Target, an archaeal DUF2203 domain-containing protein: MQEEWNPPPLAGQPMSEMDLIDEMAKLSVPCDSRIVTIEEARSELEPAKRLLFTLQALQDEAHDLTEELEIIIETLVPNHPHVVEIADQLGRLVKEWQSINDDLSVLGARIAGFDPGCLEWYGVVDGHLVLFSWYQGEEDIEWWYPLDSGMSSRRPLVEA

Starting design, an 84-residue minibinder: MKDYSVSELERMIRYAKQYFFIKDAAIIAINMKAIIAKANDKGVSEDEWQELLKIFKKNLKLARKAYKKFMKKLKEELEEELKR

Predicted starting complex, target first:
């Protein structure tokens, strides 16, 4: 008779819908976001761009490492040095992702998308709450749109 | 669900895509660390490894299924907000 064994408890059970909504809201939708002037938003653009570019690279790395791990575990033992290295890289990647999001949280900037890269700030135009908008590749923040419309409704910031 | 604006829903949908890649990485890292520790401590037989792989793959599949349902719900909510 083989001895019965109990596998270690494995983490990663799916989050409830409410928990996913709460997590996404904390990361992307401001319950506590600052309202900024266009000057403040523009002053944040360079640091916000660096954080965005890093998150884009982390997304690509996570995808590639996950794909490689899923392949090699079919033929390698769990403590094989290559398996160990990829698992360690994924662990460090997750910590770095959290650190980048923490750094982002002290800015007014919020990431609106990753492909293409998009940044937004809550601002005010003509007394109304709006989003200042920047797409990756644009020189500066020159657009805004209302909260109740999509990014396709962007309007130029115009100064008299 | 709270009443989110169009812009908020679009942002949640786009950010959730990256979040799901990172959550996959987190699930893999946590589970593999536990399995590697067991292998280093007491060893893991081939039968045990195949059983752990089944559990690991099931957990990933369930998480990915939950993410897909969540994304569908966000897209449906966005469609409703665009009609207002």
């Amino acid at each position: 008779m083989q001895e019965e064994w109990n596998p270690p408890p494995l983490a990663g059970q799916p989050m409830s819908e409410m928990d996913l909504i709460d997590e996404m809201a904390k990361l992307s939708v401001p319950c506590d976001s600052r309202i900024v002037t266009i000057e403040e938003a523009r002053s944040e653009l360079e640091p916000a761009k660096r954080l965005l570019f890093t998150l884009q690279a982390l997304q690509d790395e996570a995808h590639d490492l996950t794909e490689e791990l899923e392949i090699i575990i079919e033929t390698l033992v769990p403590n094989h040095p290559h398996v160990v290295e990829i698992a360690d890289q994924l662990g460090r990647l997750v910590k770095e992702w959290q650190s980048i999001n923490d750094d982002l949280s002290v800015l007014g900037a919020r990431i609106a998308g990753f492909d293409p890269g998009c940044l937004e700030w809550y601002g005010v135009v003509d007394g109304h709450l709006v989003l200042f908008s920047w797409y990756q590749g644009e020189e500066d923040i020159e657009w805004w749109y209302p909260l109740d419309s999509g990014m396709s409704s962007r309007r130029p910031l115009v100064e008299a | 669900m709270k009443d989110y604006s169009v812009s908020e829903l679009e942002r949640m949908i786009r950010y959730a895509k990256q979040y799901f890649f990172i959550k996959d990485a987190a699930i893999i890292a946590i589970n593999m660390k536990a399995i590697i520790a067991k292998a280093n401590d007491k060893g893991v037989s081939e039968d045990e490894w195949q059983e752990l792989l089944k559990i690991f793959k099931k957990n990933l599949k369930l998480a990915r299924k939950a993410y897909k349902k969540f994304m569908k719900k966000l897209k449906e909510e966005l469609e409703e907000e665009l009609k207002r």

The binder has two helices. The first lies along the target's helices and reaches its strands, while the second meets the target's N-terminal region and the helix bearing E70 and E74. All structures and outcomes here are computed predictions, untested by experiment. Each step edits the current lead, initially the starting design, and edited positions always belong to the binder.

## Step 1: Positions 35, 55 and 73

Problem: I35 touches target P78, I55 meets P7 and L10, and K73 meets E17. What comes of I to V at position 35, I to L at 55 and K to Q at 73?

Solution: The variant is a poorer predicted binder and is dropped. V35 still reaches target P78, but L55 and Q73 lose steady contact, which may explain the decline.

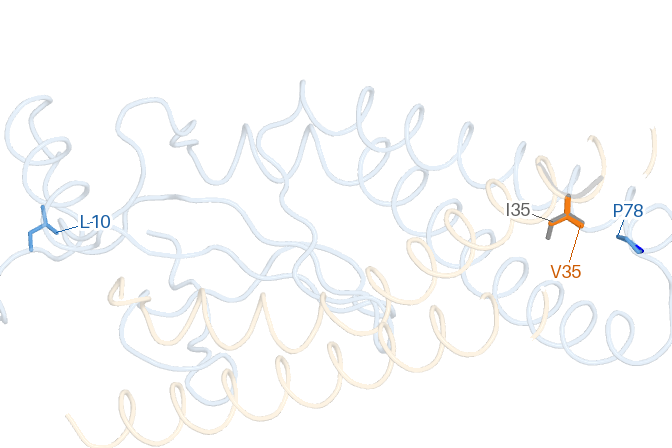
I to V at position 35 near target L10 and P78, with the old side chain gray, the new orange and target residues blue. In every panel, a dashed line is a polar contact in that particular model; the description keeps to bonds found in a majority of the models.

## Step 2: Positions 8, 19 and 22

Problem: E8 hydrogen-bonds to target Y122, Y19 lies against E23, M24, L27 and W97, and I22 touches W97. How does E to Q at position 8 fare with Y to H at 19 and I to H at 22?

Solution: The set is predicted to be harmful. The binder shifts, Q8 disengages, H19 keeps only target L27, and H22 stays on W97. Polar histidines probably suit this greasy surface poorly.

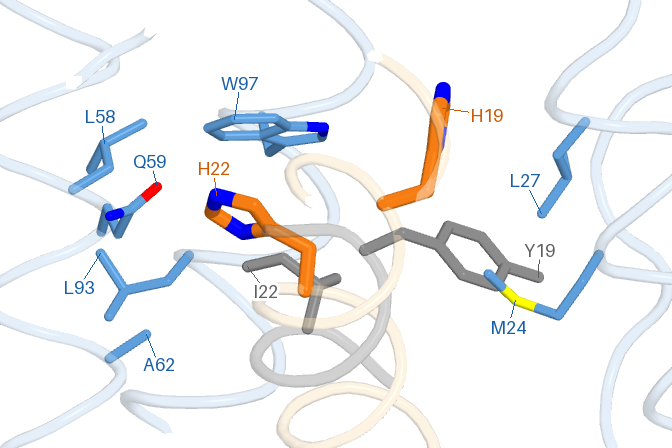
Histidines replacing Y19 and I22, near target M24, L27 and W97.

## Step 3: Position 11

Problem: R11 forms a salt bridge with target E120 and hydrogen-bonds to Y122 and the S28 backbone. What does R to M at position 11 do?

Solution: It is predicted to impair binding, so arginine stays. M11 merely rests against target R110, likely because methionine cannot supply the charge or hydrogen-bond donors.

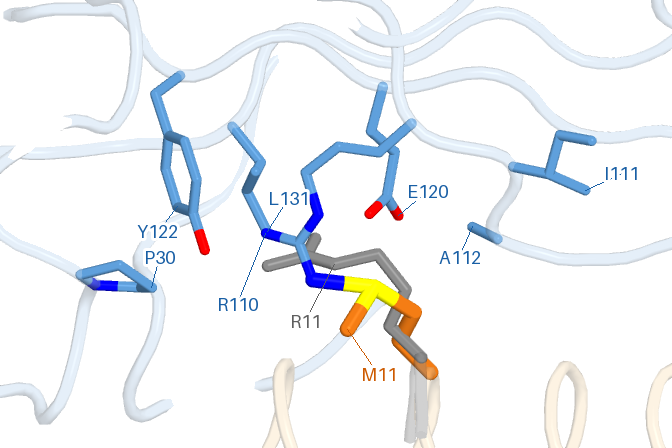
R to M at position 11, near target R110, E120 and Y122.

## Step 4: Positions 29, 55 and 64

Problem: A29 sits on target L90, I55 meets P7 and L10, and R64 pairs with E70. What follows A to F at position 29, I to K at 55 and R to A at 64?

Solution: This is a far poorer predicted binder, with no reliable placement on the target. Crowding at 29, charge at 55 or the missing salt bridge could each contribute.

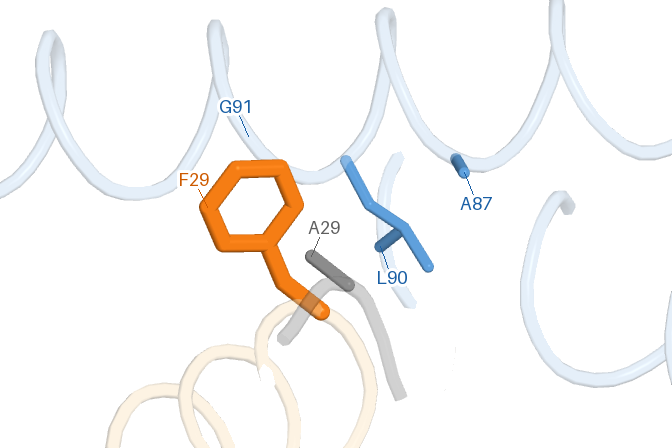
A to F at position 29, beside target A87, L90 and G91.

## Step 5: Position 48

Problem: E48 only grazes target W5. What happens with E to K at position 48?

Solution: The edit is predicted to be helpful and enters the current lead. K48 lies against target W5. Lysine's long, positively tipped chain plausibly suits both that aromatic ring and the acidic target, though distant contacts also rearrange.

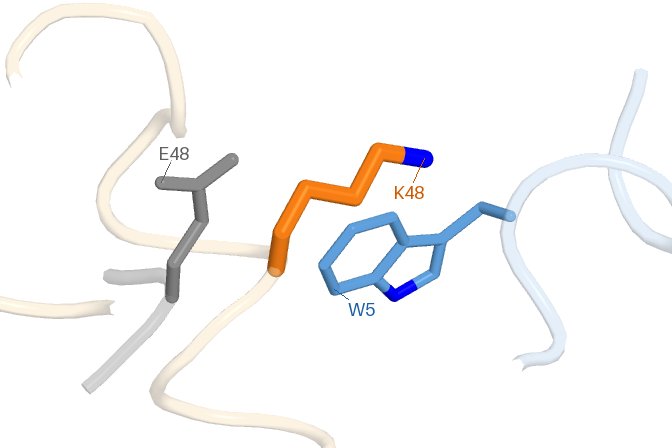
E to K at position 48 beside target W5, with the old binder overlaid on the new pose.

## Step 6: Positions 11, 31 and 36

Problem: R11 now hydrogen-bonds to the target backbone at L147, as N31 does at A11, while I36 touches P78, N79 and V84. What about R to L at position 11, N to V at 31 and I to W at 36?

Solution: Together they are predicted to impair binding severely, leaving no trustworthy pose. Lost hydrogen bonding or tryptophan's bulk may be responsible.

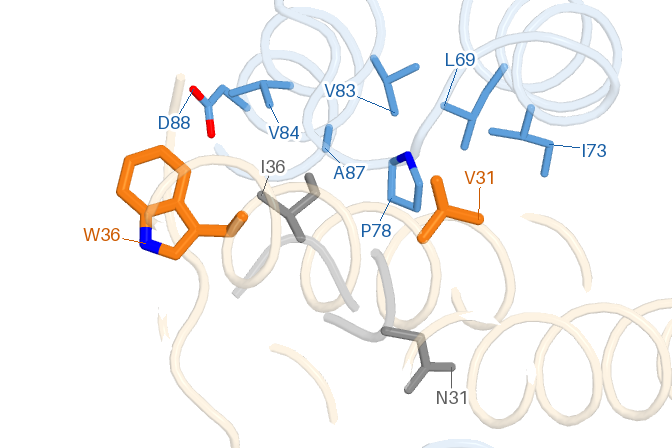
I to W at position 36 and N to V at 31, overlaid on the earlier pose near target I73, P78 and V84.

## Step 7: Position 25

Problem: A25 is just within reach of target A62, L90 and V94. How does A to Y at position 25 fare?

Solution: It is predicted to be very harmful and is discarded. Y25 meets target A62 and H63, while binder Y19 loses M24 and L27. The rigid ring probably fits badly and disturbs the helix's seating.

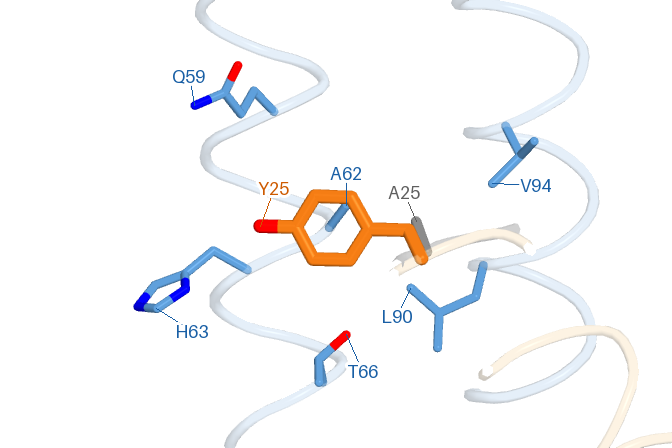
A to Y at position 25, among target A62, H63, L90 and V94.

## Step 8: Positions 19, 22 and 38

Problem: Y19 touches target E23, M24 and L27, I22 meets V94 and W97, and K38 meets W5. What results from Y to F at position 19, I to M at 22 and K to R at 38?

Solution: The set is predicted to be harmless but no gain, so the current lead stands. F19 adds target M15, M22 keeps the same partners, and R38 only brushes W5. Hydrophobic character seemingly matters more here than the tyrosine hydroxyl.

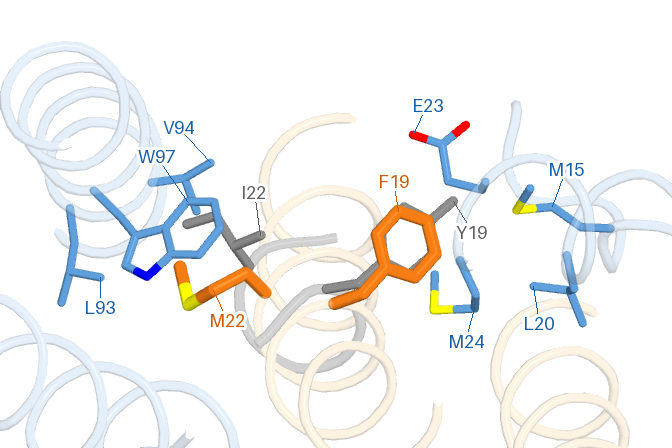
Y to F at position 19 and I to M at 22, near target M15, M24 and W97.

## Step 9: Positions 7, 15 and 39

Problem: S7 touches target D148 and S149, Y15 lies on L27 and S28 and hydrogen-bonds to R110, and A39 meets P78 and N79. What of S to M at position 7, Y to H at 15 and A to L at 39?

Solution: The result is a poorer predicted binder. The pose moves, M7 meets target L147 and D148, L39 keeps its partners, and H15 disengages. Losing the tyrosine's contacts is one plausible cause.

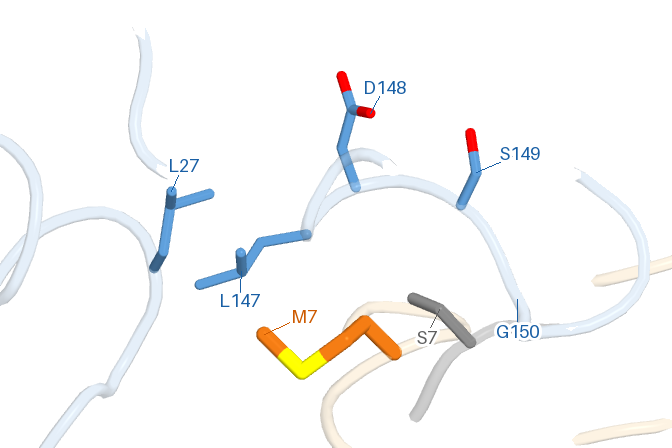
S to M at position 7, beside target L147, D148 and S149.

## Step 10: Positions 16, 67 and 69

Problem: A16 touches target M24, while Y67 and K69 have no steady partner. What follows A to L at position 16, Y to A at 67 and K to S at 69?

Solution: Predicted binding is about unchanged, and none is kept. L16 still meets target M24, which binder Y19 loses, perhaps an even trade. The other two remain uninvolved.

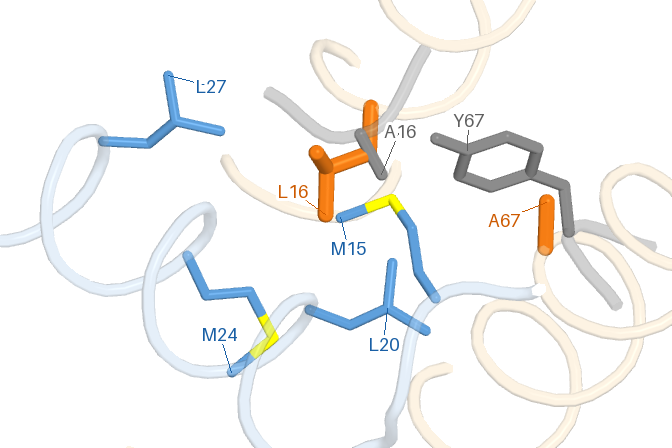
A to L at position 16 and Y to A at 67, with target L20, M24 and L27.

## Step 11: Positions 7, 39 and 60

Problem: S7 meets target D148 and S149, A39 meets P78 and N79, and L60 skims E70. How do S to T at position 7, A to W at 39 and L to M at 60 fare?

Solution: They are predicted to be very harmful. T7 hydrogen-bonds to the target backbone at S149 and G150, W39 adds V77, and M60 disengages. Tryptophan may crowd its neighbors, but the contacts do not clearly explain so large a fall.

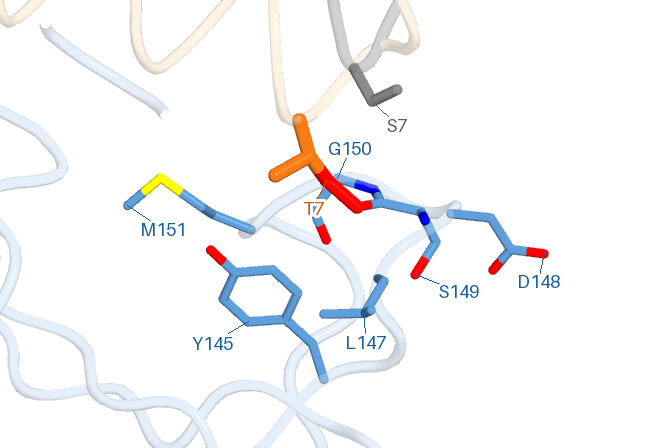
S to T at position 7, near target S149 and G150.

## Step 12: Positions 25, 63 and 67

Problem: A25 grazes target A62, L90 and V94, A63 touches P14, and Y67 has no steady partner. What comes of A to L at position 25, A to T at 63 and Y to A at 67?

Solution: This better predicted binder becomes the current lead. L25 nestles among target A62, L90, L93 and V94, T63 skims G12, and A67 stays clear. Leucine likely fills a hollow that tyrosine could not fit, though its effect is not isolated.

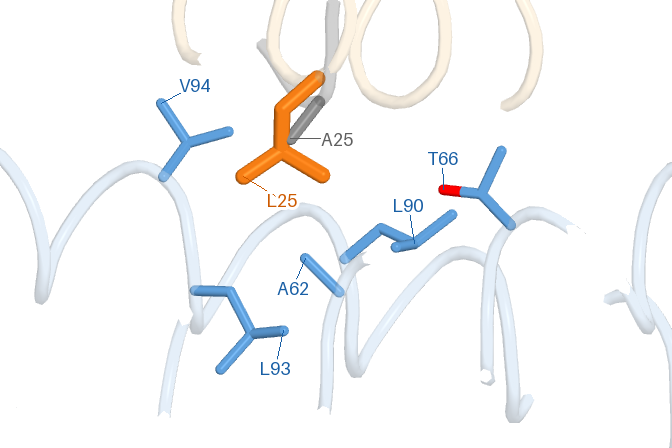
A to L at position 25, among target A62, L90, L93 and V94.

## Step 13: Positions 18, 26 and 27

Problem: Q18 touches target F114 and hydrogen-bonds to the I111 backbone, A26 grazes V94, and I27 meets G12. What about Q to V at position 18, A to V at 26 and I to F at 27?

Solution: The trio is predicted to improve binding and is carried forward. V18 sits against target I111, G113 and F114, V26 settles on V94, and F27 keeps G12. Snugger nonpolar packing may outweigh the lost hydrogen bond.

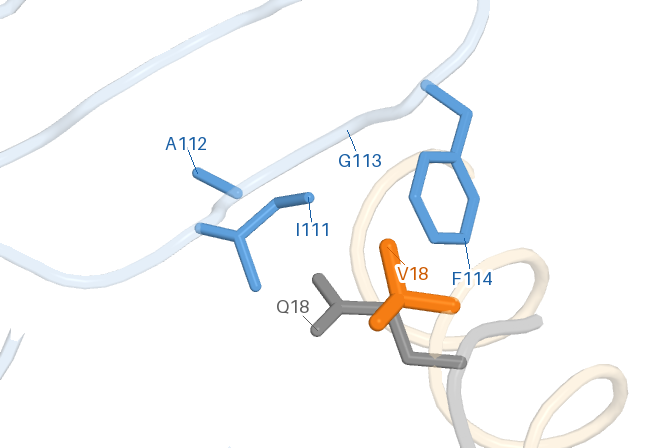
Q to V at position 18, beside target I111, G113 and F114.

## Step 14: Position 28

Problem: I28 rests on target T66. What does I to S at position 28 do?

Solution: It gives a far poorer predicted binder. S28 has no steady contact, the pose shifts, and binder Y15 loses target L27. Isoleucine's nonpolar bulk apparently helps seat the whole helix.

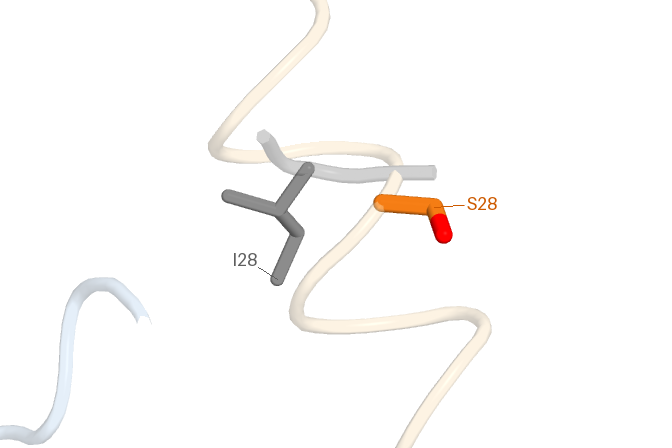
I to S at position 28, with the old binder overlaid on the new pose and no target residue close enough to draw.

## Step 15: Positions 5, 11 and 31

Problem: S5 has no steady partner, while R11 and N31 hydrogen-bond to the target backbone at L147 and A11. What follows S to T at position 5, R to L at 11 and N to F at 31?

Solution: The edits are predicted to impair binding greatly, and no dependable pose emerges. As in step 6, two hydrogen-bonding side chains turn nonpolar, a likely shared cause.

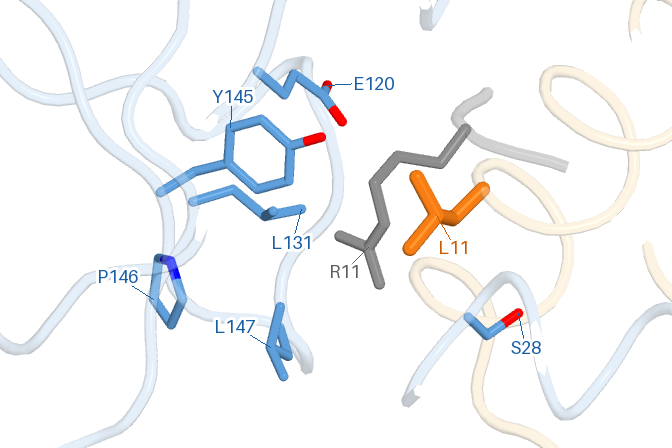
R to L at position 11, near target E120, Y145 and L147.

## Step 16: Positions 7, 49 and 70

Problem: S7 skims target Y145, S149 and S152, W49 covers V77 and P78, and F70 meets L20, I21 and M24. What results from S to E at position 7, W to Y at 49 and F to I at 70?

Solution: The set is predicted to be neutral and is not adopted. E7 hydrogen-bonds to target Y145, Y49 keeps only P78, and I70 meets E17 and L20. Gains and losses may cancel.

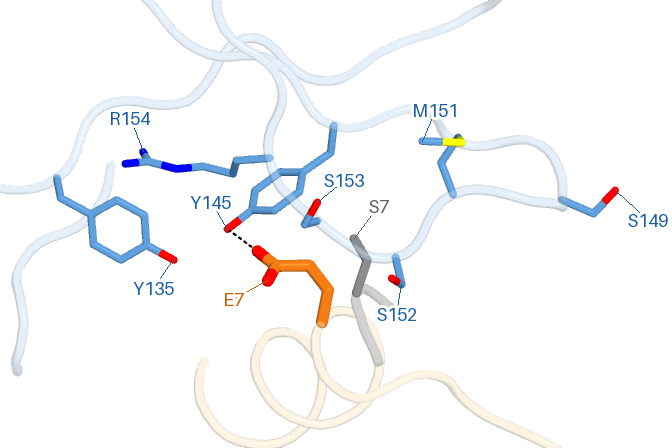
S to E at position 7, near target Y145, S152 and S153.

## Step 17: Position 32

Problem: M32 lies against target L69. How does M to E at position 32 fare?

Solution: The edit is predicted to be severely harmful, with no credible pose. Burying a negative charge against a hydrophobic patch is the probable cost.

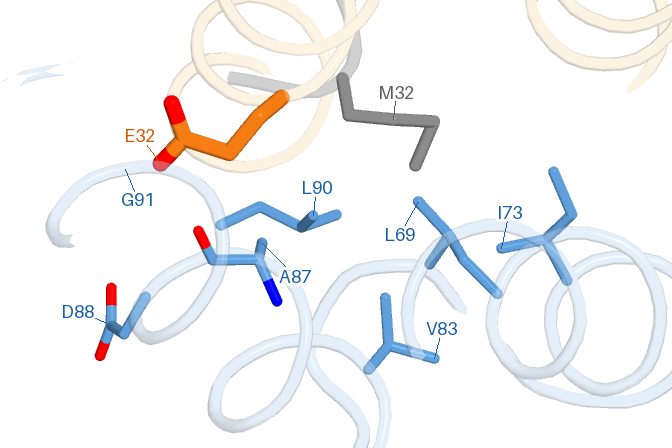
M to E at position 32, near target L69, I73 and L90.

## The final design

The best design comes from step 13 and is a far better predicted binder than the start, with a confidently modelled interface. It carries V18, L25, V26, F27, K48, T63 and A67.

Final sequence: MKDYSVSELERMIRYAKVYFFIKDLVFIAINMKAIIAKANDKGVSEDKWQELLKIFKKNLKLTRKAAKKFMKKLKEELEEELKR

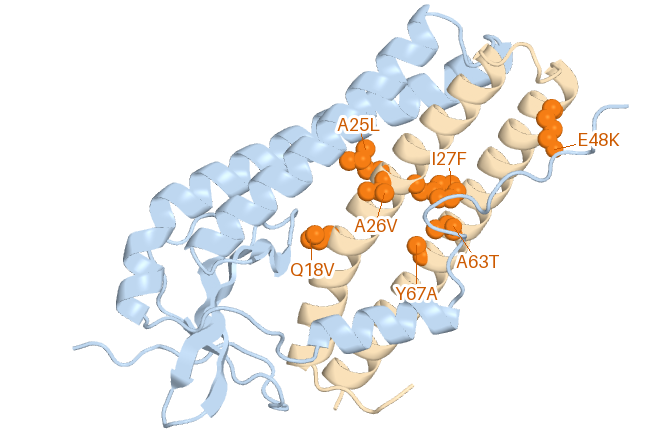
The final complex, with the target pale blue, the binder pale orange and side chains that differ from the start as orange spheres.

The predictions favor a hydrophobic stripe along the binder's first helix: V18 against target I111 and F114, an aromatic at 19 against L27, a nonpolar residue at 22 against W97, L25 and V26 against V94, I28 against T66 and M32 against L69. Single edits support 28 and 32 most directly.

Around this stripe, they favor polar partners: binder R11 and N31 at the target backbone, Y15 at target E120, and lysine at 48 on target W5. Binder K57, R64 and K73 also pair with target E74, E70 and E17.

They disfavor tyrosine at 25, a small polar residue at 28, negative charge at 32 and nonpolar replacements at 11. Bulky residues at 29, 36 and 39 are also suspect, although these were tried only alongside other edits.